# Antibody substitutions against a YcfA-like protein

The target was a small YcfA-like protein from Actinomycetes. Its site spanned several strands, their adjoining loops and a helical face, and the binder was an antibody Fv.

Target sequence: MGVNYPSMKSSDLLHILAHLGYIEDRRVGSHRRLKANGRPDLTFAFHDGQTVPPGLVRKILAKDVGLSEVEIREILK

Starting design: VH: QVQLQESGPGLVAPSQSLSITCTVSGFSLTSYDVNWVRQPPGKGLEWLGMIDTDGSASYNSALKSRLSISKDNSKSQVFLKMNSLHTDDTARYYCARESHLSLDYWGQGTTLTVSS VL: DIVLTQSPASLSASVGETVTITCRASGNIKDKLAWYQQKQGKSPQLLVYYADLLADGVPSRFSGSGSGTQYSLKINSLQPEDFGSYYCQHGYTDVSTFGGGTKLEIK

Numbering was sequential along each chain, without an antibody scheme. The target's strands presented Arg26, Val28, His31, Thr43 and Ala45, while its loops held Gly29, Ser30, His47 and Gln50 through Pro53. Its helical face placed hydrophobic Leu56 near charged Lys59, Lys63 and Asp64.

All structures and rankings here came from computed predictions of the interface, and no affinity was measured. Each trial was built on the best design so far and compared with it.

## Trial 1: heavy-chain S99G / light-chain Y92F

With S99G/Y92F, the design ranked about the same as the start. Heavy-chain Ser99 had only grazed target Gln50, so glycine had little to lose. Light-chain Tyr92 had hydrogen-bonded through its backbone to target Arg33, whereas phenylalanine merely brushed Thr43. Neither substitution was kept.

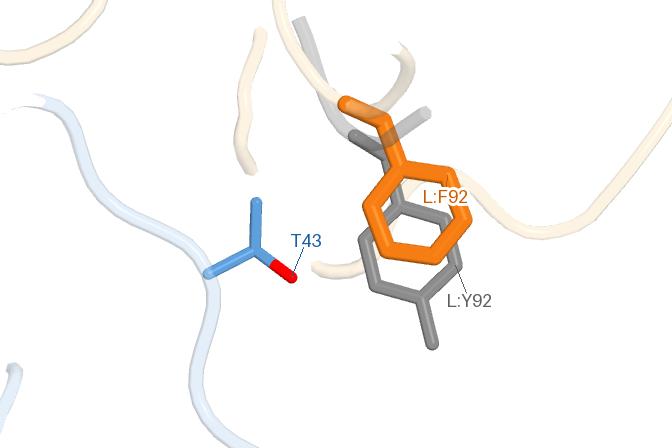
Light-chain Y92F beside target Thr43, with the old side chain gray, the new one orange and the target blue. Throughout, dashed lines are the polar contacts of just the one model drawn; the discussion ignores those that don't recur across predictions.

## Trial 2: heavy-chain T53V/S99N

T53V/S99N left the ranking essentially unchanged and was set aside. Valine, similar in shape to threonine, still rested against target His47, suggesting that this contact did not need a hydroxyl. Asparagine reached target Gln50 as faintly as serine had.

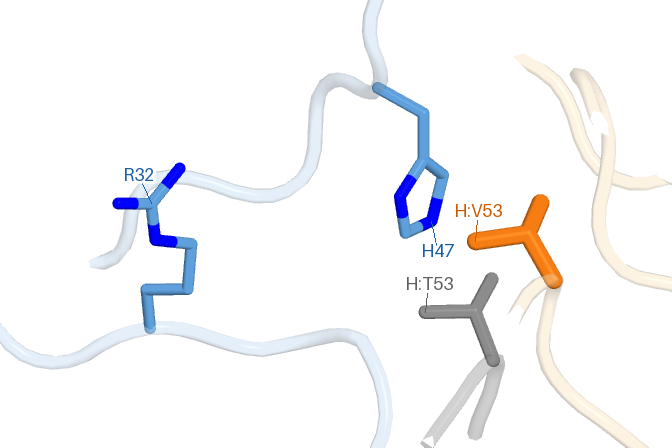
Heavy-chain T53V with target Arg32 and His47.

## Trial 3: heavy-chain D33S/L101S / light-chain D52G

The D33S/L101S/D52G variant ranked far worse and was dropped. Heavy-chain Asp33 had hydrogen-bonded to target His47, heavy-chain Leu101 had covered target His31, Thr43 and Ala45, and light-chain Asp52 had formed a salt bridge with target Lys59. The variant could not be placed reliably. Trimming side chains across the site probably removed too much support, though their separate costs were unknown.

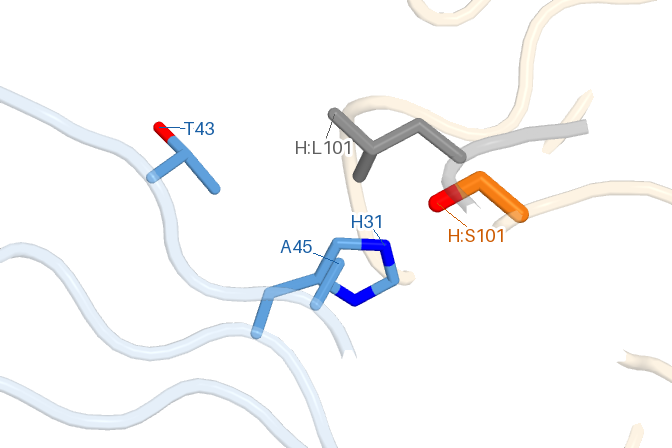
Heavy-chain L101S with target His31, Thr43 and Ala45.

## Trial 4: heavy-chain Y32P/S99R / light-chain Y50W

Y32P/S99R/Y50W ranked roughly level with the start and was not retained. Light-chain Trp50 kept tyrosine's contacts and added packing against target Lys59 and Ile60. Heavy-chain Arg99 settled against target Gln50 as Pro32 largely withdrew from it. Other heavy-chain contacts with target Phe46 and His47 disappeared, so gains and losses may have cancelled.

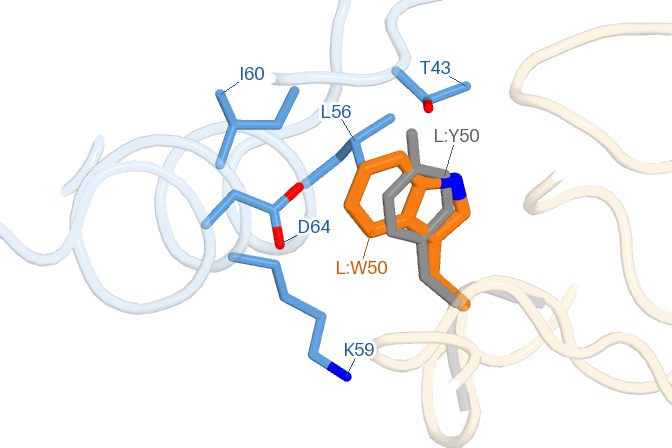
Light-chain Y50W among target Leu56, Lys59 and Ile60.

## Trial 5: heavy-chain Y32F / light-chain L53G

After Y32F/L53G, the design ranked far worse and was discarded. Heavy-chain Phe32 preserved the packing against target Gln50. Light-chain Leu53 had lain across target Gly55, Leu56 and Lys59, where glycine made no lasting contact. Lost hydrophobic cover on the helix was a plausible cause, although L53G was not tested alone.

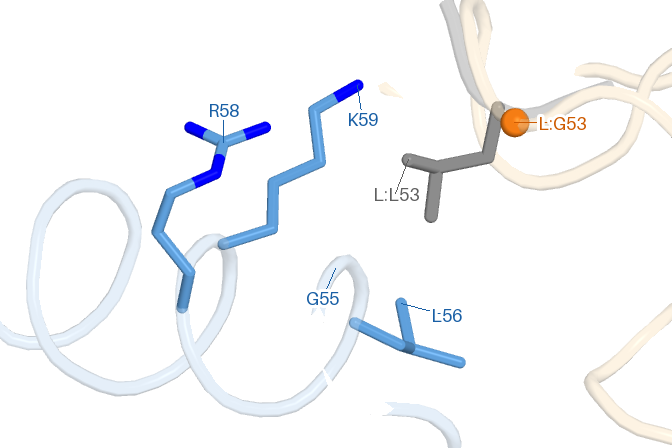
Light-chain L53G facing target Gly55, Leu56, Arg58 and Lys59.

## Trial 6: heavy-chain L101Y / light-chain Y50R

L101Y/Y50R ranked worse, so the start remained the best design so far. Heavy-chain Tyr101 retained leucine's packing and added a hydrogen bond to the target's Thr43 backbone. Light-chain Arg50 left target Leu56 and paired with Asp64. Meanwhile, light-chain Lys32 lost its salt bridge to that aspartate, and light-chain Asp31 lost its bridge to target Lys63. The new charge may have disrupted an already satisfied network.

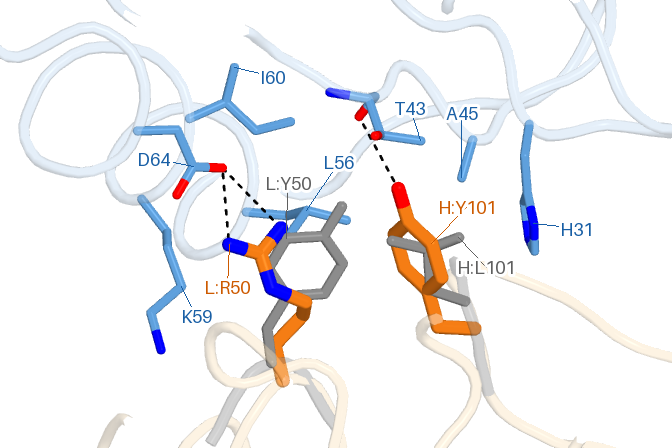
Heavy-chain L101Y and light-chain Y50R with target His31, Thr43, Leu56, Lys59 and Asp64.

## Trial 7: heavy-chain D52E/S58A

The ranking hardly moved with D52E/S58A, which was not kept. Asp52 had sat against target Ser30, while the longer glutamate only skimmed Gly29 through His31. Alanine gave up Ser58's marginal touch on target Ser30. These contacts seemed to contribute little.

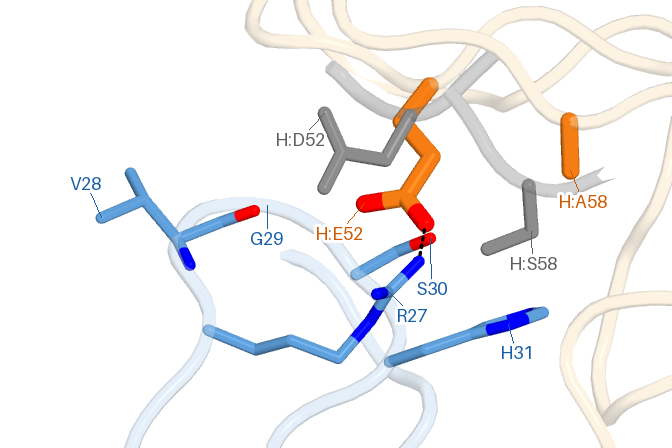
Heavy-chain D52E/S58A near target Arg27 through His31.

## Trial 8: heavy-chain Y32Q / light-chain L53T/D94Q

Together, Y32Q/L53T/D94Q ranked far worse and were dropped. Heavy-chain Tyr32 had contacted target Gln50, light-chain Leu53 the helix, and light-chain Asp94 target Gly29. No trustworthy arrangement emerged for the variant, so its contacts could not explain the result. A smaller, more polar residue replacing Leu53 echoed trial 5, without isolating the cause.

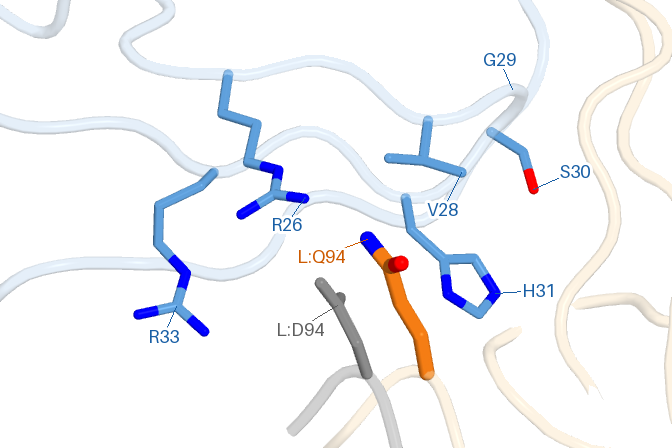
Light-chain D94Q with target Arg26, Val28, Gly29 and His31.

## Trial 9: heavy-chain H100W / light-chain K32R

H100W/K32R ranked better and became the best design so far. In CDR-H3, His100 had touched target Phe46 and Leu56; tryptophan spread over Gln50, Val52, Pro53 and Leu56. Its broad ring plausibly suited this largely nonpolar junction of loop and helix.

Light-chain Arg32 kept lysine's salt bridge to target Asp64 and also hydrogen-bonded to the Thr43 backbone, consistent with arginine's ability to donate in several directions. Light-chain Tyr50 gained packing against target Lys59. Either substitution, or both, could have driven the improvement.

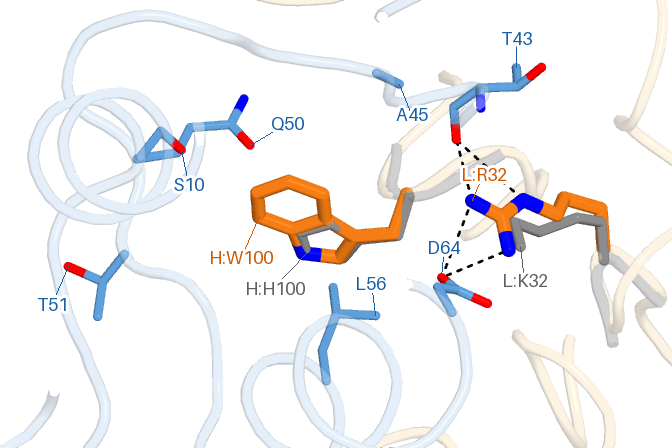
Heavy-chain H100W and light-chain K32R with target Thr43, Gln50, Leu56 and Asp64.

## Trial 10: heavy-chain Y32F / light-chain D31T

Against the new best, Y32F/D31T ranked worse and was rejected. Light-chain Asp31 had formed salt bridges with target Lys59 and Lys63, while neutral threonine only brushed Lys59 and Asp64. That loss may have outweighed heavy-chain Phe32's added contact with target His47 and a new bridge from light-chain Asp94 to target Arg26.

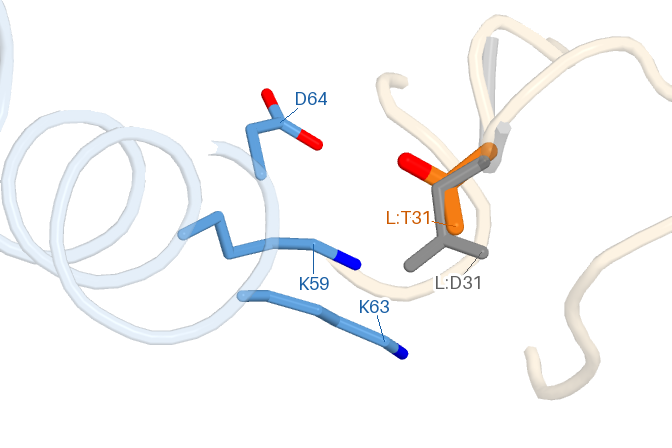
Light-chain D31T beside target Lys59, Lys63 and Asp64.

## Trial 11: heavy-chain Y32F/S99L / light-chain D31E

With Y32F/S99L/D31E, the design ranked better, and all three substitutions were carried forward. Light-chain Glu31 preserved the bridges to target Lys59 and Lys63. Heavy-chain Phe32 stayed on target Gln50, and Leu99 leaned against target His47, where serine had only grazed Gln50. Light-chain Asp94 again paired with target Arg26. The contrast with trial 10 pointed to the retained negative charge, the added leucine or both.

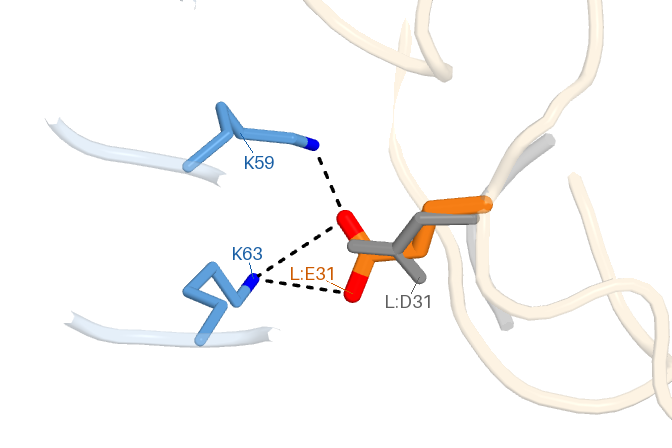
Light-chain D31E beside target Lys59 and Lys63.

## Trial 12: light-chain Y49L/D94Q

Y49L/D94Q made no clear difference to the ranking and was left out. Framework Tyr49 had scarcely reached target Pro53, and leucine made no persistent contact. Gln94 stayed against target Val28 but traded aspartate's Arg26 bridge for packing and a hydrogen bond at His31. That bridge appeared replaceable.

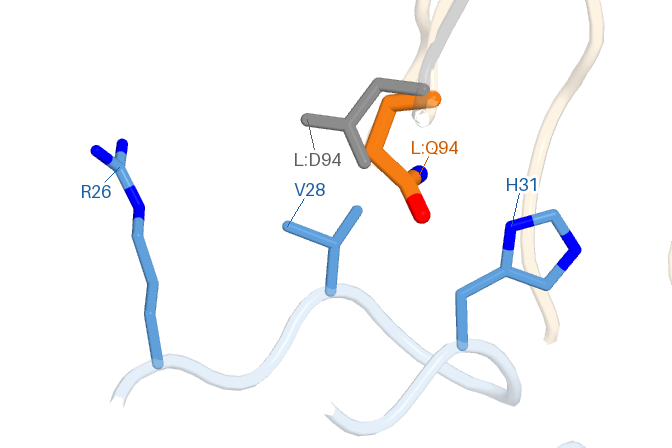
Light-chain D94Q with target Arg26, Val28 and His31.

## Trial 13: heavy-chain D52G / light-chain D94L

The D52G/D94L pair ranked better, giving a new best design so far. Light-chain Leu94 gave up the salt bridge and lay against target Arg26, Val28 and His31; even arginine offers a hydrocarbon stretch for such packing. Heavy-chain Asp52 had by then been hydrogen-bonded to the target's Gly29 backbone. Glycine nearly lost touch with it, but heavy-chain Ser56 formed a bond there instead. Nonpolar packing and extra room for the target loop were both possible explanations.

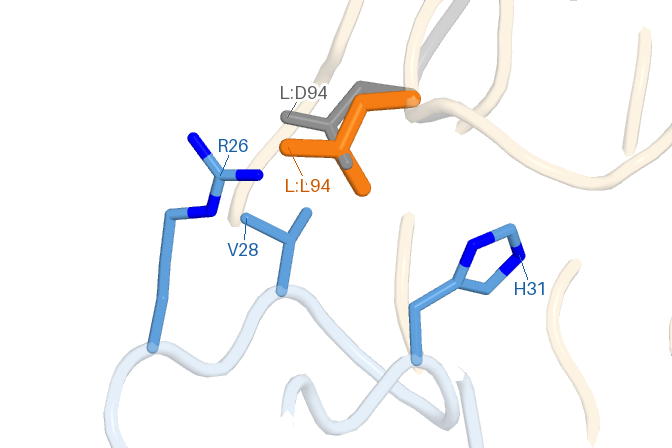
Light-chain D94L with target Arg26, Val28 and His31.

## Trial 14: heavy-chain L101A / light-chain Y50R/D52A

L101A/Y50R/D52A ranked far worse and was discarded. Heavy-chain Leu101 had covered target His31 and Ala45, light-chain Tyr50 had rested on target Leu56 and Lys59, and light-chain Asp52 had paired with that lysine. The variant's placement was too uncertain to read. As in trial 3, strand packing and a helix salt bridge were disturbed together, leaving their individual importance unresolved.

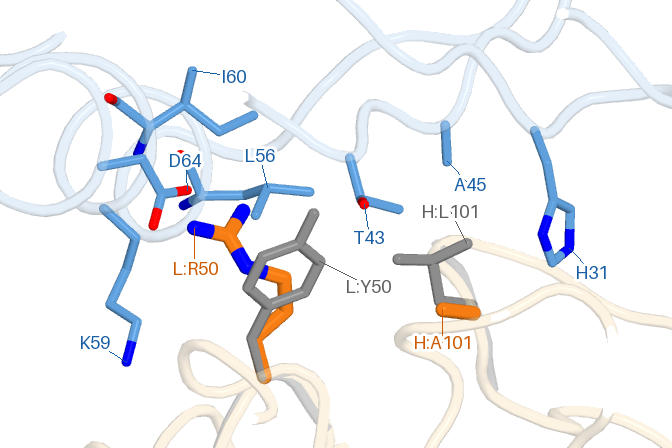
Light-chain Y50R and heavy-chain L101A, overlaid on the earlier design's pose, with target His31, Ala45, Leu56 and Lys59.

## Trial 15: heavy-chain G52V / light-chain R32W

Introducing G52V/R32W made the design rank worse, and neither was kept. Light-chain Trp32 only skimmed target Thr43 and Leu56, forfeiting arginine's hydrogen bond and Asp64 bridge. Heavy-chain Val52 gained packing against target Val28 and Gly29, but heavy-chain Asp33 and Asp54 lost hydrogen bonds to that loop's backbone. Added bulk seemed to come at the expense of polar contacts in both places.

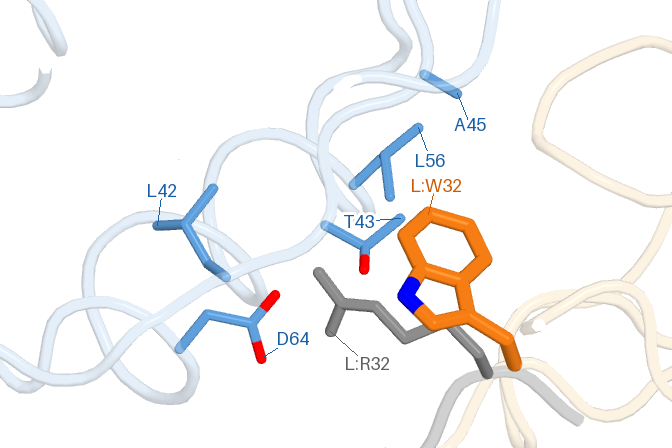
Light-chain R32W among target Thr43, Leu56 and Asp64.

## Trial 16: heavy-chain T53S / light-chain G91P/Y92H

T53S/G91P/Y92H ranked on a par with the best design so far, which stayed in place. Heavy-chain Ser53 remained as peripheral as threonine, and light-chain Pro91 lost glycine's faint contacts. Light-chain His92 surrendered tyrosine's hold on target Thr43, while Leu94 lost packing. New contacts, including a hydrogen bond from light-chain Lys30 to the target's Asp41 backbone, may have compensated.

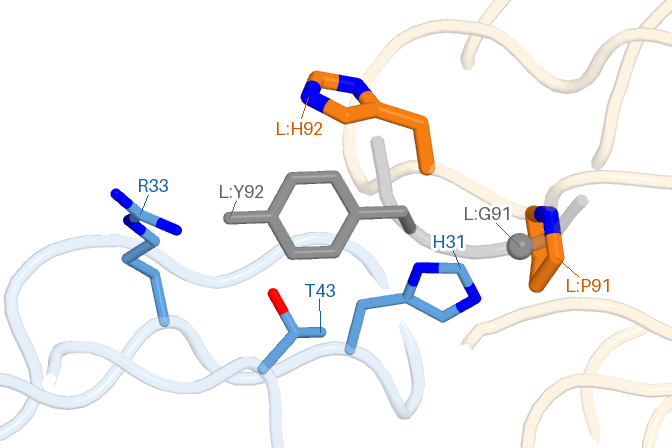
Light-chain G91P/Y92H near target His31, Arg33 and Thr43.

## Trial 17: heavy-chain S56Q / light-chain Y92L

No real change in rank followed S56Q/Y92L, and it was not adopted. Heavy-chain Gln56 moved serine's hydrogen bond from the target's Gly29 backbone to that of Arg27 and touched Val28. Light-chain Leu92 lost the ring's packing but kept the bond to target Thr43, which ran through the binder's backbone and so needed no aromatic side chain.

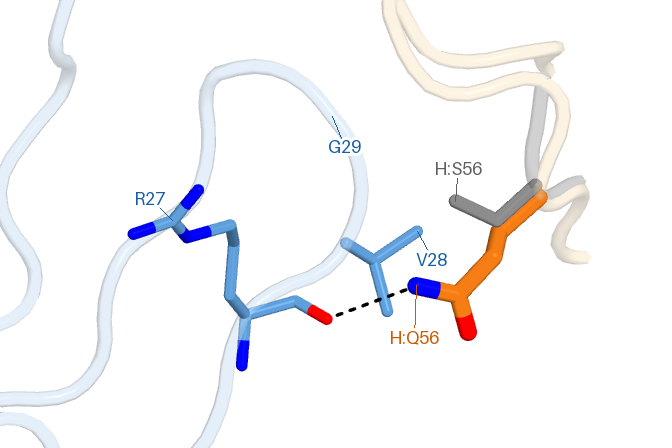
Heavy-chain S56Q beside target Arg27, Val28 and Gly29.

## Trial 18: heavy-chain T53Y / light-chain Y92W

The T53Y/Y92W variant ranked about the same and was not carried forward. Where threonine had only grazed the target, heavy-chain Tyr53 covered Gly29 and Ser30 and hydrogen-bonded to target Arg32 and the Gly29 and Phe46 backbones. Light-chain Trp92 extended its packing from target Thr43 to Arg33 and Leu42. Heavy-chain Trp100 lost its backbone bond to target His47, but the contacts did not fully explain why these additions brought no gain.

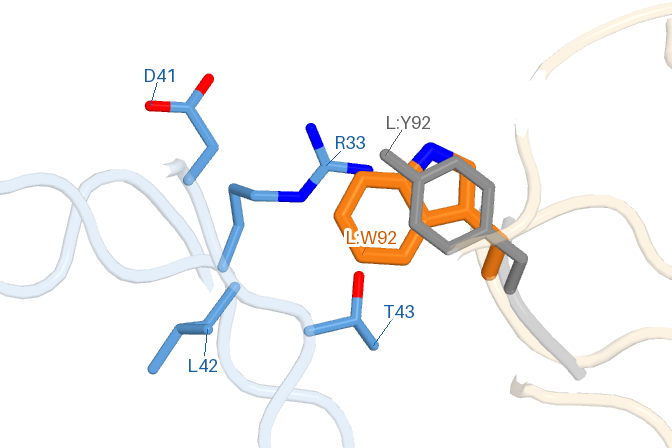
Light-chain Y92W with target Arg33, Asp41, Leu42 and Thr43.

## The final design

The overall best came from trial 13. It combined heavy-chain Y32F/D52G/S99L/H100W with light-chain D31E/K32R/D94L, ranked far better than the start and had a confidently predicted interface.

Final design: VH: QVQLQESGPGLVAPSQSLSITCTVSGFSLTSFDVNWVRQPPGKGLEWLGMIGTDGSASYNSALKSRLSISKDNSKSQVFLKMNSLHTDDTARYYCARELWLSLDYWGQGTTLTVSS VL: DIVLTQSPASLSASVGETVTITCRASGNIKERLAWYQQKQGKSPQLLVYYADLLADGVPSRFSGSGSGTQYSLKINSLQPEDFGSYYCQHGYTLVSTFGGGTKLEIK

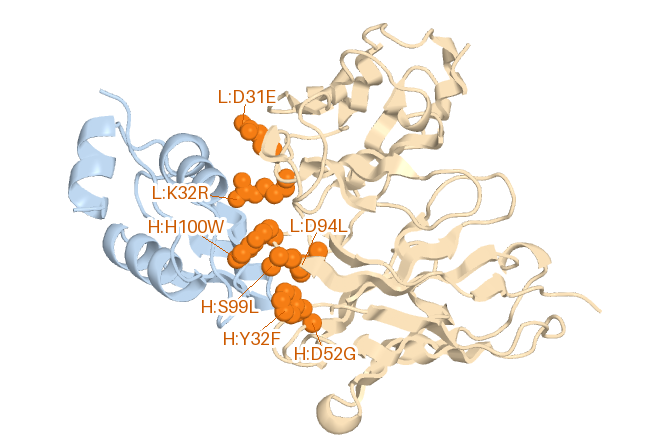
The whole final complex, with the target pale blue, the binder pale orange and side chains differing from the start as orange spheres.

## What the predictions favored

At the target's helix, the predictions favored complementary charges around a hydrophobic center. Acidic light-chain residues 31 and 52 met the target's lysines, and basic light-chain residue 32 met Asp64. Light-chain Tyr50 and Leu53 covered target Leu56 and Lys59.

Across the neighboring loop and strands, they favored substantial nonpolar side chains: heavy-chain Trp100 against target Gln50 through Pro53 and Leu56, flanked by heavy-chain Phe32, Leu99 and Leu101, with light-chain Leu94 over target Val28. At the target's Gly29 and Ser30, the preferred design combined a small heavy-chain residue 52 with hydrogen bonds from heavy-chain Asp33, Asp54 and Ser56. Heavy-chain position 53 and light-chain position 92 tolerated varied side chains without improving the rank.

The combinations to avoid were those that shrank light-chain Leu53 or heavy-chain Leu101, removed the charge at light-chain position 31, 32 or 52, or put arginine at light-chain position 50. Because substitutions always came in groups, each positional preference remained an inference.